An antibody Fv against elephant chromosome 7 open reading frame 50

An arginine on a target helix, flanked by glutamines and leucines, was the most distinctive residue of this site. The target was chromosome 7 open reading frame 50 from Elephantidae, possibly a single domain of it. All structures and binding effects here were computed, and none was measured.

Target sequence: APSLSPGEQRTLERKLKKERKKEEKQRLREAGSQPAPQTPATPTPVPSGATLALDYLCSWAQKHQDWKFQKTRQTWLLVNMYDSDKVPDEHFPTLLAYLEGLKGQARELTVQKAEARMQALDEAGAGNPDPLLLGQVQRVRQVLQLLS

Starting Fv: VH: DVQLQESGPSLVKPSQTLSLTCSVTGDSISGGWWSWIRKFPGNRLEYMGYVYSSRRTEYNPSLKSRISITRDTSKNQYYLDLNSVTTEDTATYYCANGSLAYWGQGTLVTVSA VL: DIVLTQSPATLSVTPGNSVSLSCRASQSIYENLHWYQQKSHESPRLLIKFARELESGIPSRFSGSGSGTDFTLSINSVETEDFGMYFCQQRKNVLWTFGGGTKLEIK

Backbone model:
């Protein structure tokens, strides 16, 4: 079947990835914001789902008295923790410390998903993988070494 | 509670293979990460490597051609084999779980003629 | 390899005084730094995780700080049971490395 050239495919894939990230950020922003009673036309920045989740994590780590568990923020972190664009390396050790406290089904599921991702990365990364794959392998290993 | 215990010879001659066993109770080794660490005279610690439940292993590059870490899930044991030892391999050897929260008591292995 | 350099190699202290132990990494490891204590004839004991998180069962006189390349373990009001070796360990990379250790001994 006719197909795009390798270069055209990579460009298309990057565009699709970028659009998916945009859509995900918008959905998280909309899910995390609440309508405010306001009349001014002045735009008010709405925190992204990533910003809200990382603030949640940092507040937990600093032991703020106002910190409380939020399932939406934890779910976002668990879904996105292997993507360094969404959870930067500077925050990942804090996330690991947070994960150590997981209990019950959330912990079990996190381990199961990490094992599945390790297997998938082993299949994809035989040989000399790109730096993004190496970063994901390192994160998955850190999670498994912590929780297993 | 997870408990780990090393066993094996305390004296090994140069050029021989050092073989150690870690016996694990309180958890199954069919899952998780299982490690070997050693401490040299002079208090230097070295992470030697691990075996993972899907038969994945990774070894310290300084040991890569000499080390093997294997497991026997039916006995709930995992093993260290270090080939072609020299006196520089004299150390206390520890087994530990993946998070290094649980360690064995350690076993001193002396390599001497 | 990520090299961890601990200083001082030996630290003499009178019980009741406070001390700080240093660990320097050859490259940024963010907060991927753990601290262990090892007393004579014992296995290493995890004290601090992720630079500052106190392990369960560890006395609050122990604390950790730092990020990036410079890390500190502090012991407030050293007790006689605290003497021994202290090691830092990085977990940034796939294969973990340890510092050379600091011996804490009675003055």
């Amino acid at each position: 079947a006719p197909s795009l050239s390798p270069g055209e495919q990579r460009t298309l894939e990057r565009k699709l990835k970028k659009e998916r990230k945009k859509e995900e950020k918008q959905r998280l922003r909309e899910a995390g914001s609440q309508p405010a009673p306001q009349t001014p036309a002045t735009p008010t920045p709405v925190p992204s789902g990533a910003t809200l989740a990382l603030d949640y994590l940092c507040s937990w780590a600093q032991k703020h008295q106002d910190w409380k568990f939020q399932k939406t923020r934890q779910t976002w972190l668990l879904v996105n923790m292997y993507d360094s664009d969404k959870v930067p390396d500077e925050h990942f050790p804090t996330l690991l410390a947070y994960l150590e406290g997981l209990k019950g089904q959330a912990r079990e599921l996190t381990v199961q998903k990490a094992e599945a991702r390790m297997q998938a990365l082993d299949e994809a990364g035989a040989g000399n993988p790109d730096p993004l794959l190496l970063g994901q392998v390192q994160r998955v290993r850190q999670v498994l070494q912590l929780l297993s | 509670d997870v408990q780990l215990q090393e066993s094996g010879p305390s004296l090994v001659k140069p050029s021989q293979t050092l073989s150690l066993t870690c016996s694990v109770t309180g958890d199954s080794i069919s899952g998780g990460w299982w490690s070997w660490i050693r401490k040299f005279p002079g208090n230097r610690l070295e992470y030697m490597g691990y075996v993972y439940s899907s038969r994945r292993t990774e070894y310290n590059p300084s040991l890569k051609s000499r080390i093997s870490i294997t497991r026997d899930t039916s006995k709930n044991q995992y093993y260290l084999d270090l080939n072609s030892v020299t006196t520089e391999d004299t150390a206390t050897y520890y087994c530990a779980n993946g998070s290094l929260a649980y360690w064995g008591q350690g076993t001193l292995v002396t390599v001497s003629a | 390899d990520i090299v961890l350099t601990q200083s001082p190699a030996t630290l003499s202290v009178t019980p009741g005084n406070s001390v700080s132990l240093s660990c320097r990494a050859s490259q940024s490891i963010y907060e991927n730094l753990h601290w262990y204590q090892q007393k004579s004839h014992e296995s290493p004991r995890l004290l601090i995780k992720f630079a500052r998180e106190l392990e369960s069962g560890i006395p609050s006189r122990f604390s950790g700080s730092g990020s990036g390349t410079d890390f500190t373990l502090s012991i407030n009001s050293v007790e006689t049971e605290d003497f021994g070796m202290y090691f830092c360990q990085q977990r940034k990379n796939v294969l973990w490395t340890f510092g050379g250790g600091t011996k804490l001994e009675i003055k």

Binder residues are marked HC (heavy chain) or LC (light chain), and unmarked residues belong to the target. Numbering runs sequentially along each chain and follows no antibody scheme.

At the start, that arginine, Arg141, formed a salt bridge with HC Glu58 and a hydrogen bond with HC Tyr50, and lay against HC Trp33 and LC Val94. Elsewhere, LC residues covered Pro93, Leu96, Ala97 and Leu146. Each step mutated the template, meaning the best design so far, and was judged against it.

The first step combined LC Glu31→Asp with LC Arg52→His, and predicted binding was far weaker. LC Glu31 had rested on Pro93, while LC Arg52 only grazed Ala61. The variant could not be placed reliably on the target, and neither mutation could be blamed separately.

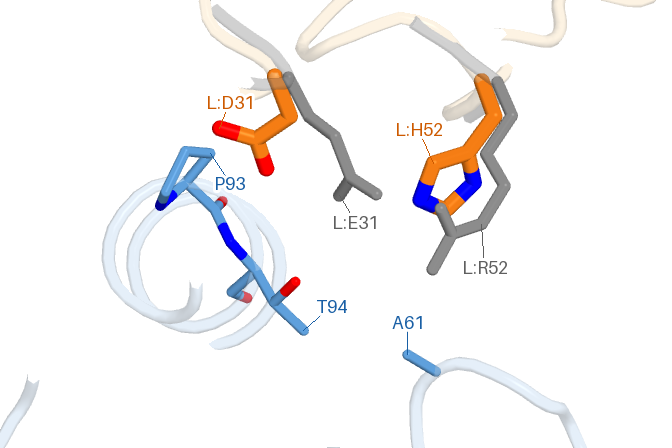
LC Glu31→Asp and LC Arg52→His laid onto the template's pose near Ala61, Pro93 and Thr94, with old side chains gray, new ones orange and target residues blue. Each close-up shows one of several predicted models, with close polar atoms joined by dashes; the text counts only contacts that most of the models share.

HC Trp33→Gln weakened predicted binding. This CDR-H1 tryptophan had spanned Met118, Arg141, Leu144 and Gln145. Glutamine kept the last two and hydrogen-bonded to Gln145, while HC Tyr52 picked up Met118. A polar side chain was apparently a poor exchange on this partly hydrophobic surface.

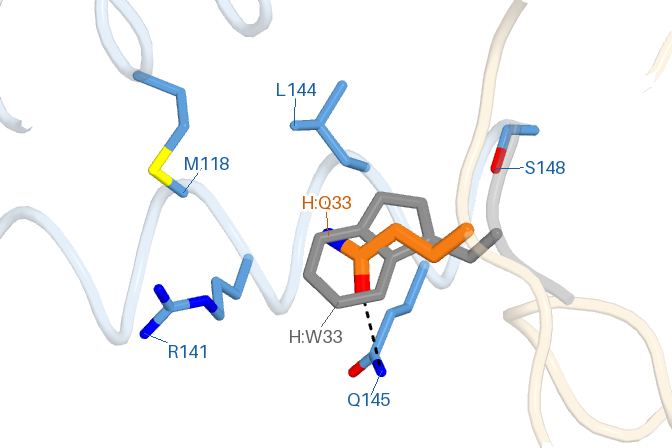
HC Trp33→Gln with Met118, Arg141, Leu144 and Gln145.

With LC Val94→Thr, predicted binding was essentially unchanged. Threonine has nearly the shape of valine and leaned on Arg141 in the same way, although LC Asn32 lost its hydrogen bond to Gln142. The template kept valine.

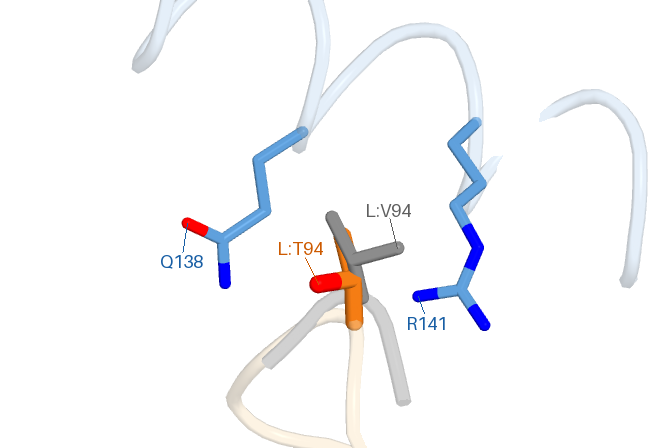
LC Val94→Thr with Gln138 and Arg141.

LC Tyr30→Thr made predicted binding much weaker. The CDR-L1 tyrosine had lain across Asp89 and Glu90 in a target loop, and no dependable binding geometry emerged without it. Threonine was probably too short to replace the ring's broad contact.

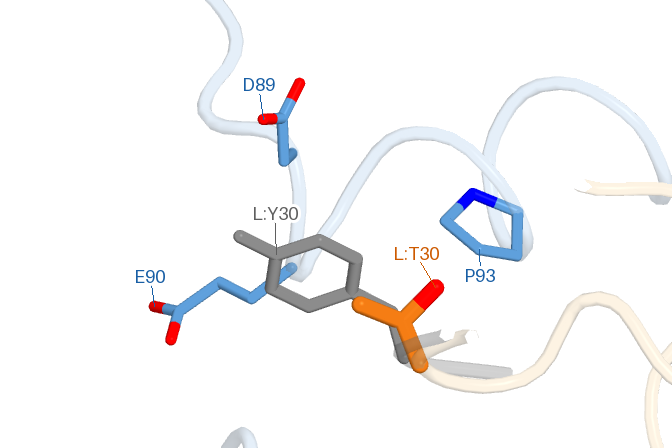
LC Tyr30→Thr with Asp89, Glu90 and Pro93.

Next came LC Glu31→Ile with LC Asn32→Leu, and predicted binding was stronger. Both CDR-L1 positions touched Pro93 before and after, but now offered hydrocarbon to its nonpolar ring, a plausible source of the gain. The hydrogen bond from LC position 32 to Gln142 disappeared, while LC Lys92 gained backbone hydrogen bonds to Gln138 and Gln142. LC Tyr30 replaced LC Phe50 on Pro93, and LC Glu55 no longer sat near the like charge of Glu100. The mutations shared the credit, and both entered the template.

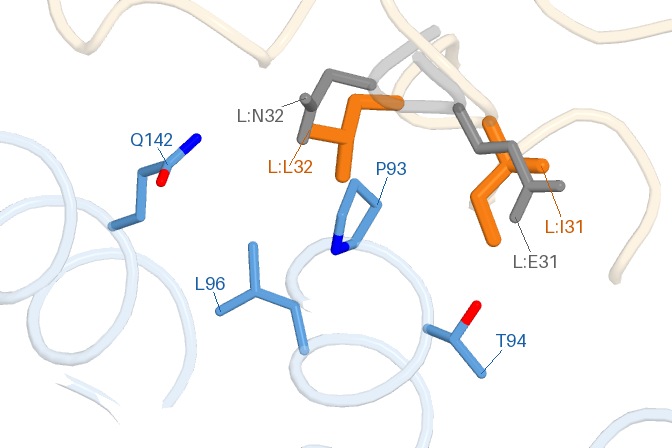
LC Glu31→Ile and LC Asn32→Leu with Pro93, Thr94, Leu96 and Gln142.

After HC Tyr50→Asp, predicted binding was far weaker. In this template the CDR-H2 tyrosine only brushed Arg141 and Gln145, so its direct contacts did not explain why the modelled complex became unreliable. The ring may have supported neighbouring binder side chains.

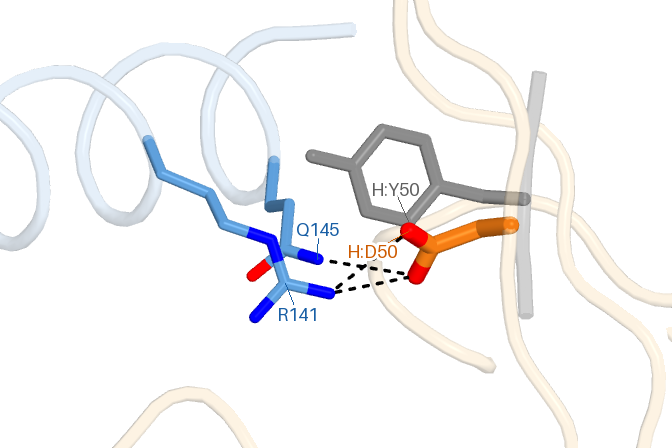
HC Tyr50→Asp with Arg141 and Gln145.

HC Trp33→Ile left predicted binding about level, and tryptophan stayed. Isoleucine gave up Arg141 but held Leu144 and Gln145. HC Ser99 gained a hydrogen bond to the Ser148 backbone, and LC Arg91 lost its backbone bond to Gln142. Set beside the glutamine result, this suggested that nonpolar character mattered more than size, though the two were tested on different templates.

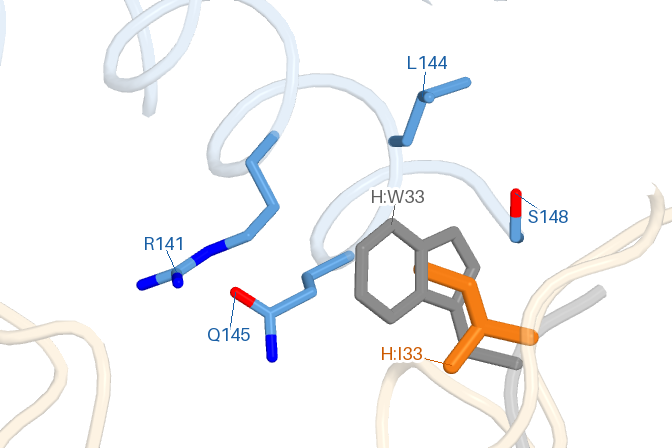
HC Trp33→Ile with Arg141, Leu144, Gln145 and Ser148.

HC Tyr52→Thr gave stronger predicted binding. The CDR-H2 tyrosine had touched Leu144 and hydrogen-bonded to Glu115, whereas threonine made no lasting target contact. HC Tyr47 gained a hydrogen bond to Gln145, and LC Arg91 lost its backbone bond to Gln142. These contacts did not clearly explain the gain, though removing the ring perhaps let the Fv settle better. Threonine was carried forward.

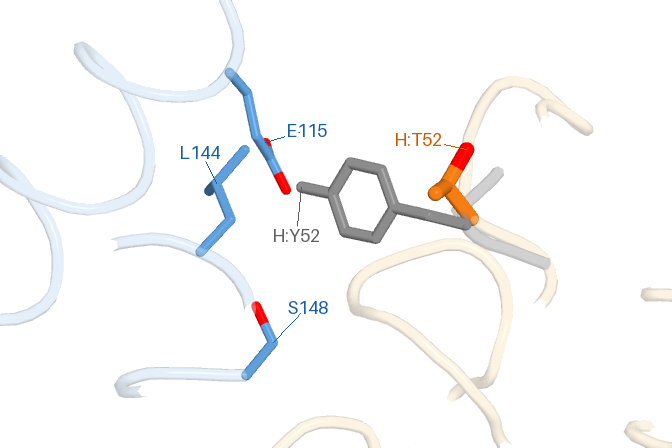
HC Tyr52→Thr with Glu115, Leu144 and Ser148.

Mutating HC Ser99→Met led to weaker predicted binding. This CDR-H3 serine had formed backbone-to-backbone hydrogen bonds with Gln145 and Ser148. Methionine reached Leu146, but those bonds vanished, as did the one from HC Tyr47 to Gln145. The larger side chain probably hindered close approach of the backbones.

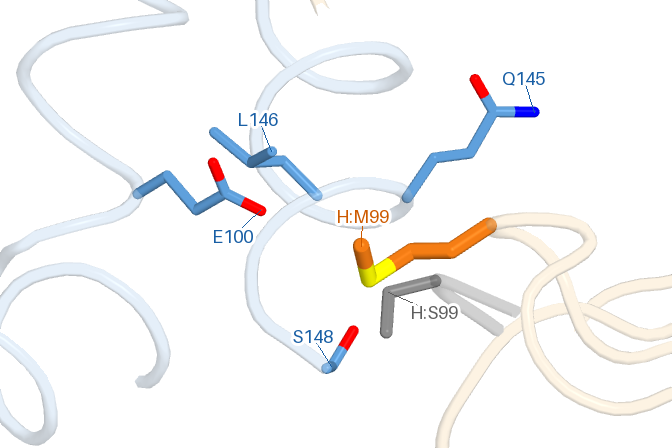
HC Ser99→Met with Glu100, Gln145, Leu146 and Ser148.

LC Arg52→Lys made no appreciable difference to predicted binding. The CDR-L2 arginine had by now formed a hydrogen bond to the Ala61 backbone, while lysine scarcely reached that residue. HC Trp33 regained Met118, and LC Val94 lost a backbone bond to Gln145. The Ala61 bond seemed dispensable, but arginine remained.

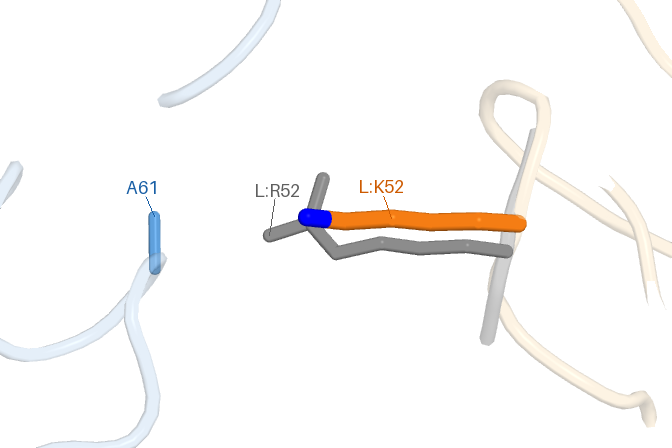
LC Arg52→Lys with Ala61.

When HC Arg56→Tyr was paired with LC Val94→Asp, predicted binding became much weaker. HC Arg56 had touched Met118 and formed a salt bridge with Asp122. LC Val94 had lain against Arg141 and Gln145, with a backbone bond to the latter. The variant had no trustworthy placement, and either the new ring or the new charge could have been responsible.

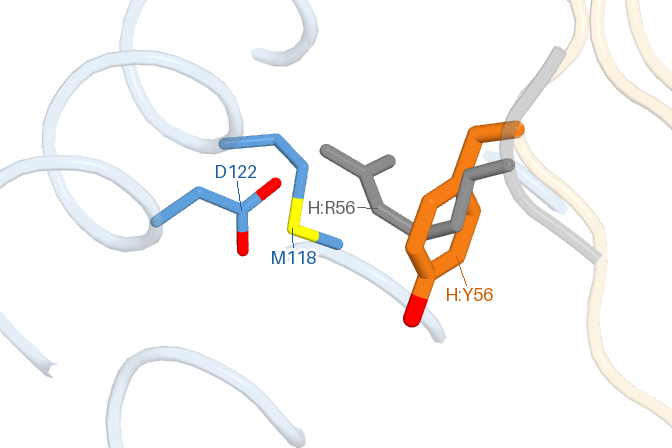
HC Arg56→Tyr laid onto the template's pose, with Met118 and Asp122.

HC Glu58→Ser left predicted binding far weaker. The CDR-H2 glutamate had paired with Arg141, and the short, neutral serine found no stable partner. Hydrogen bonds from HC Tyr47 and LC Val94 to Gln145 also went, although LC Arg91 recovered its bond to Gln142. The salt bridge likely anchored this part of the interface.

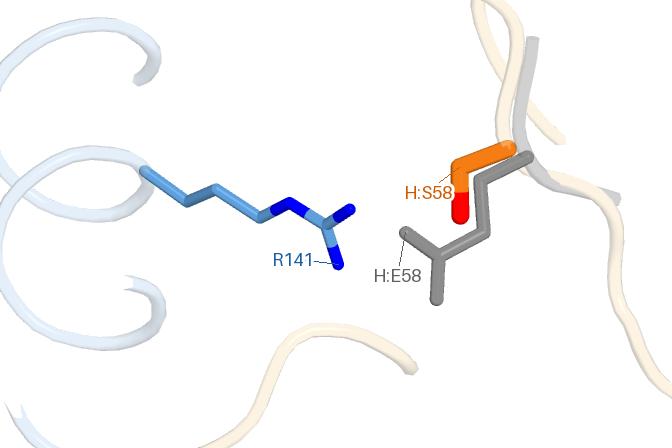
HC Glu58→Ser with Arg141.

For HC Ser99→Glu together with LC Val94→Ile, predicted binding was much weaker. Both original residues had made backbone hydrogen bonds to Gln145, and the variant's position on the target was uncertain. Crowding at HC position 99 would fit the methionine result, but the larger LC isoleucine could also have contributed.

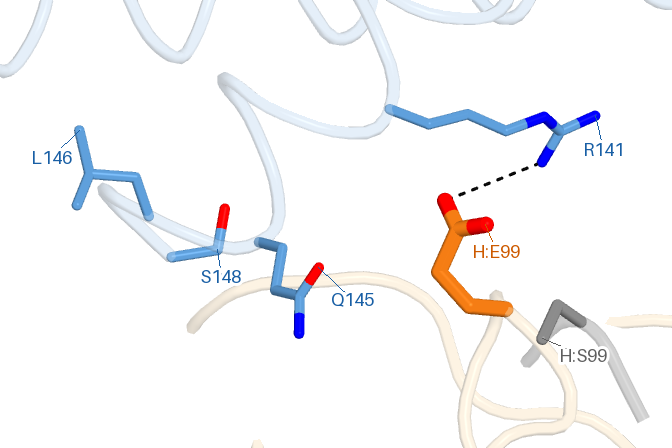
HC Ser99→Glu with Arg141, Gln145, Leu146 and Ser148.

LC Trp96→Phe strengthened predicted binding. Both rings lay against Gln145 from CDR-L3, and with the smaller one in place LC Val94 also reached Gln142. A closer fit may have been the reason, but the contacts did not settle it: HC Tyr47 and HC Ser99 lost their bonds to Gln145, and HC Arg56 left Met118. Phenylalanine joined the template.

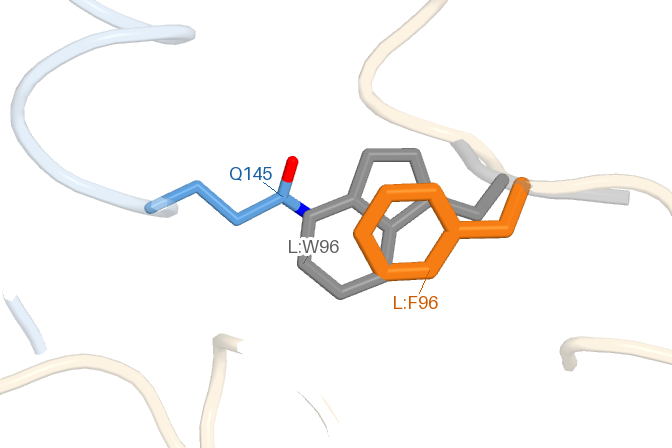
LC Trp96→Phe with Gln145.

Predicted binding held roughly steady with HC Arg56→Ser. The salt bridge to Asp122 was lost and serine made no persistent contact, so this charge pair evidently added little, unlike the one at Arg141. The template retained arginine.

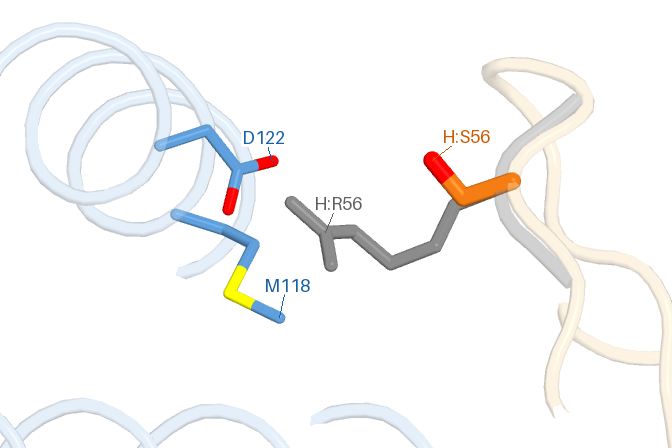
HC Arg56→Ser with Met118 and Asp122.

HC Ser53→Asn with LC Lys92→Tyr produced no clear change in predicted binding. Asparagine hydrogen-bonded to Glu115, which serine had hardly reached, and LC Leu32 gained contact with Leu96. Tyrosine preserved the bond from LC position 92 to Gln142, as suits a contact made through the backbone. Neither mutation was kept.

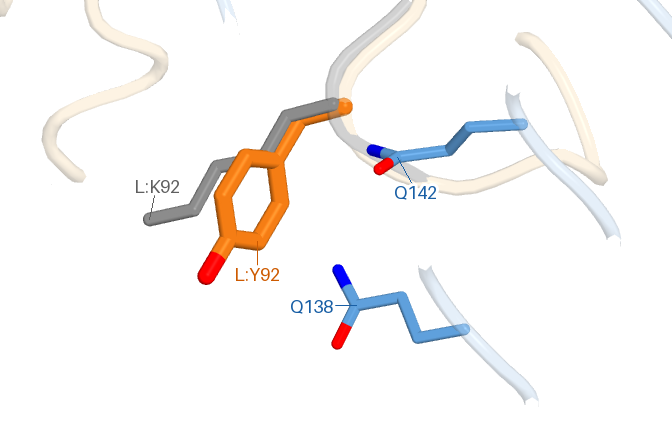
LC Lys92→Tyr with Gln138 and Gln142.

The best design overall was therefore the template carrying HC Tyr52→Thr, LC Glu31→Ile, LC Asn32→Leu and LC Trp96→Phe. Its predicted binding was far stronger than that of the starting Fv, and its interface was modelled with confidence.

Final Fv: VH: DVQLQESGPSLVKPSQTLSLTCSVTGDSISGGWWSWIRKFPGNRLEYMGYVTSSRRTEYNPSLKSRISITRDTSKNQYYLDLNSVTTEDTATYYCANGSLAYWGQGTLVTVSA VL: DIVLTQSPATLSVTPGNSVSLSCRASQSIYILLHWYQQKSHESPRLLIKFARELESGIPSRFSGSGSGTDFTLSINSVETEDFGMYFCQQRKNVLFTFGGGTKLEIK

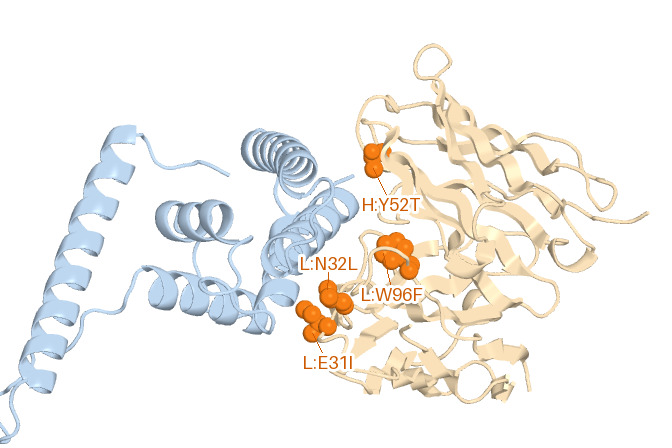
The whole final complex, with the target pale blue, the binder pale orange and side chains that differ from the start as orange spheres.

The predictions favored an acidic side chain at HC position 58 to pair with Arg141, and a nonpolar one at HC position 33 over Leu144 and Gln145. Around Pro93 they favored LC Ile31 and LC Leu32 as a pair, with the ring of LC Tyr30 extending to Asp89 and Glu90. They preferred tyrosine at HC position 50, the smaller threonine at HC position 52, and phenylalanine over tryptophan at LC position 96. LC Phe50 on the Leu96 and Leu146 patch and the salt bridge from LC Lys49 to Glu100 were present at both start and finish, but were never tested.

The changes to avoid, by these predictions, were removing the charge partner of Arg141, shrinking LC Tyr30, putting aspartate at HC position 50 or glutamine at HC position 33, and enlarging HC Ser99. Polar contacts with Ala61, Glu115 and Asp122 appeared optional.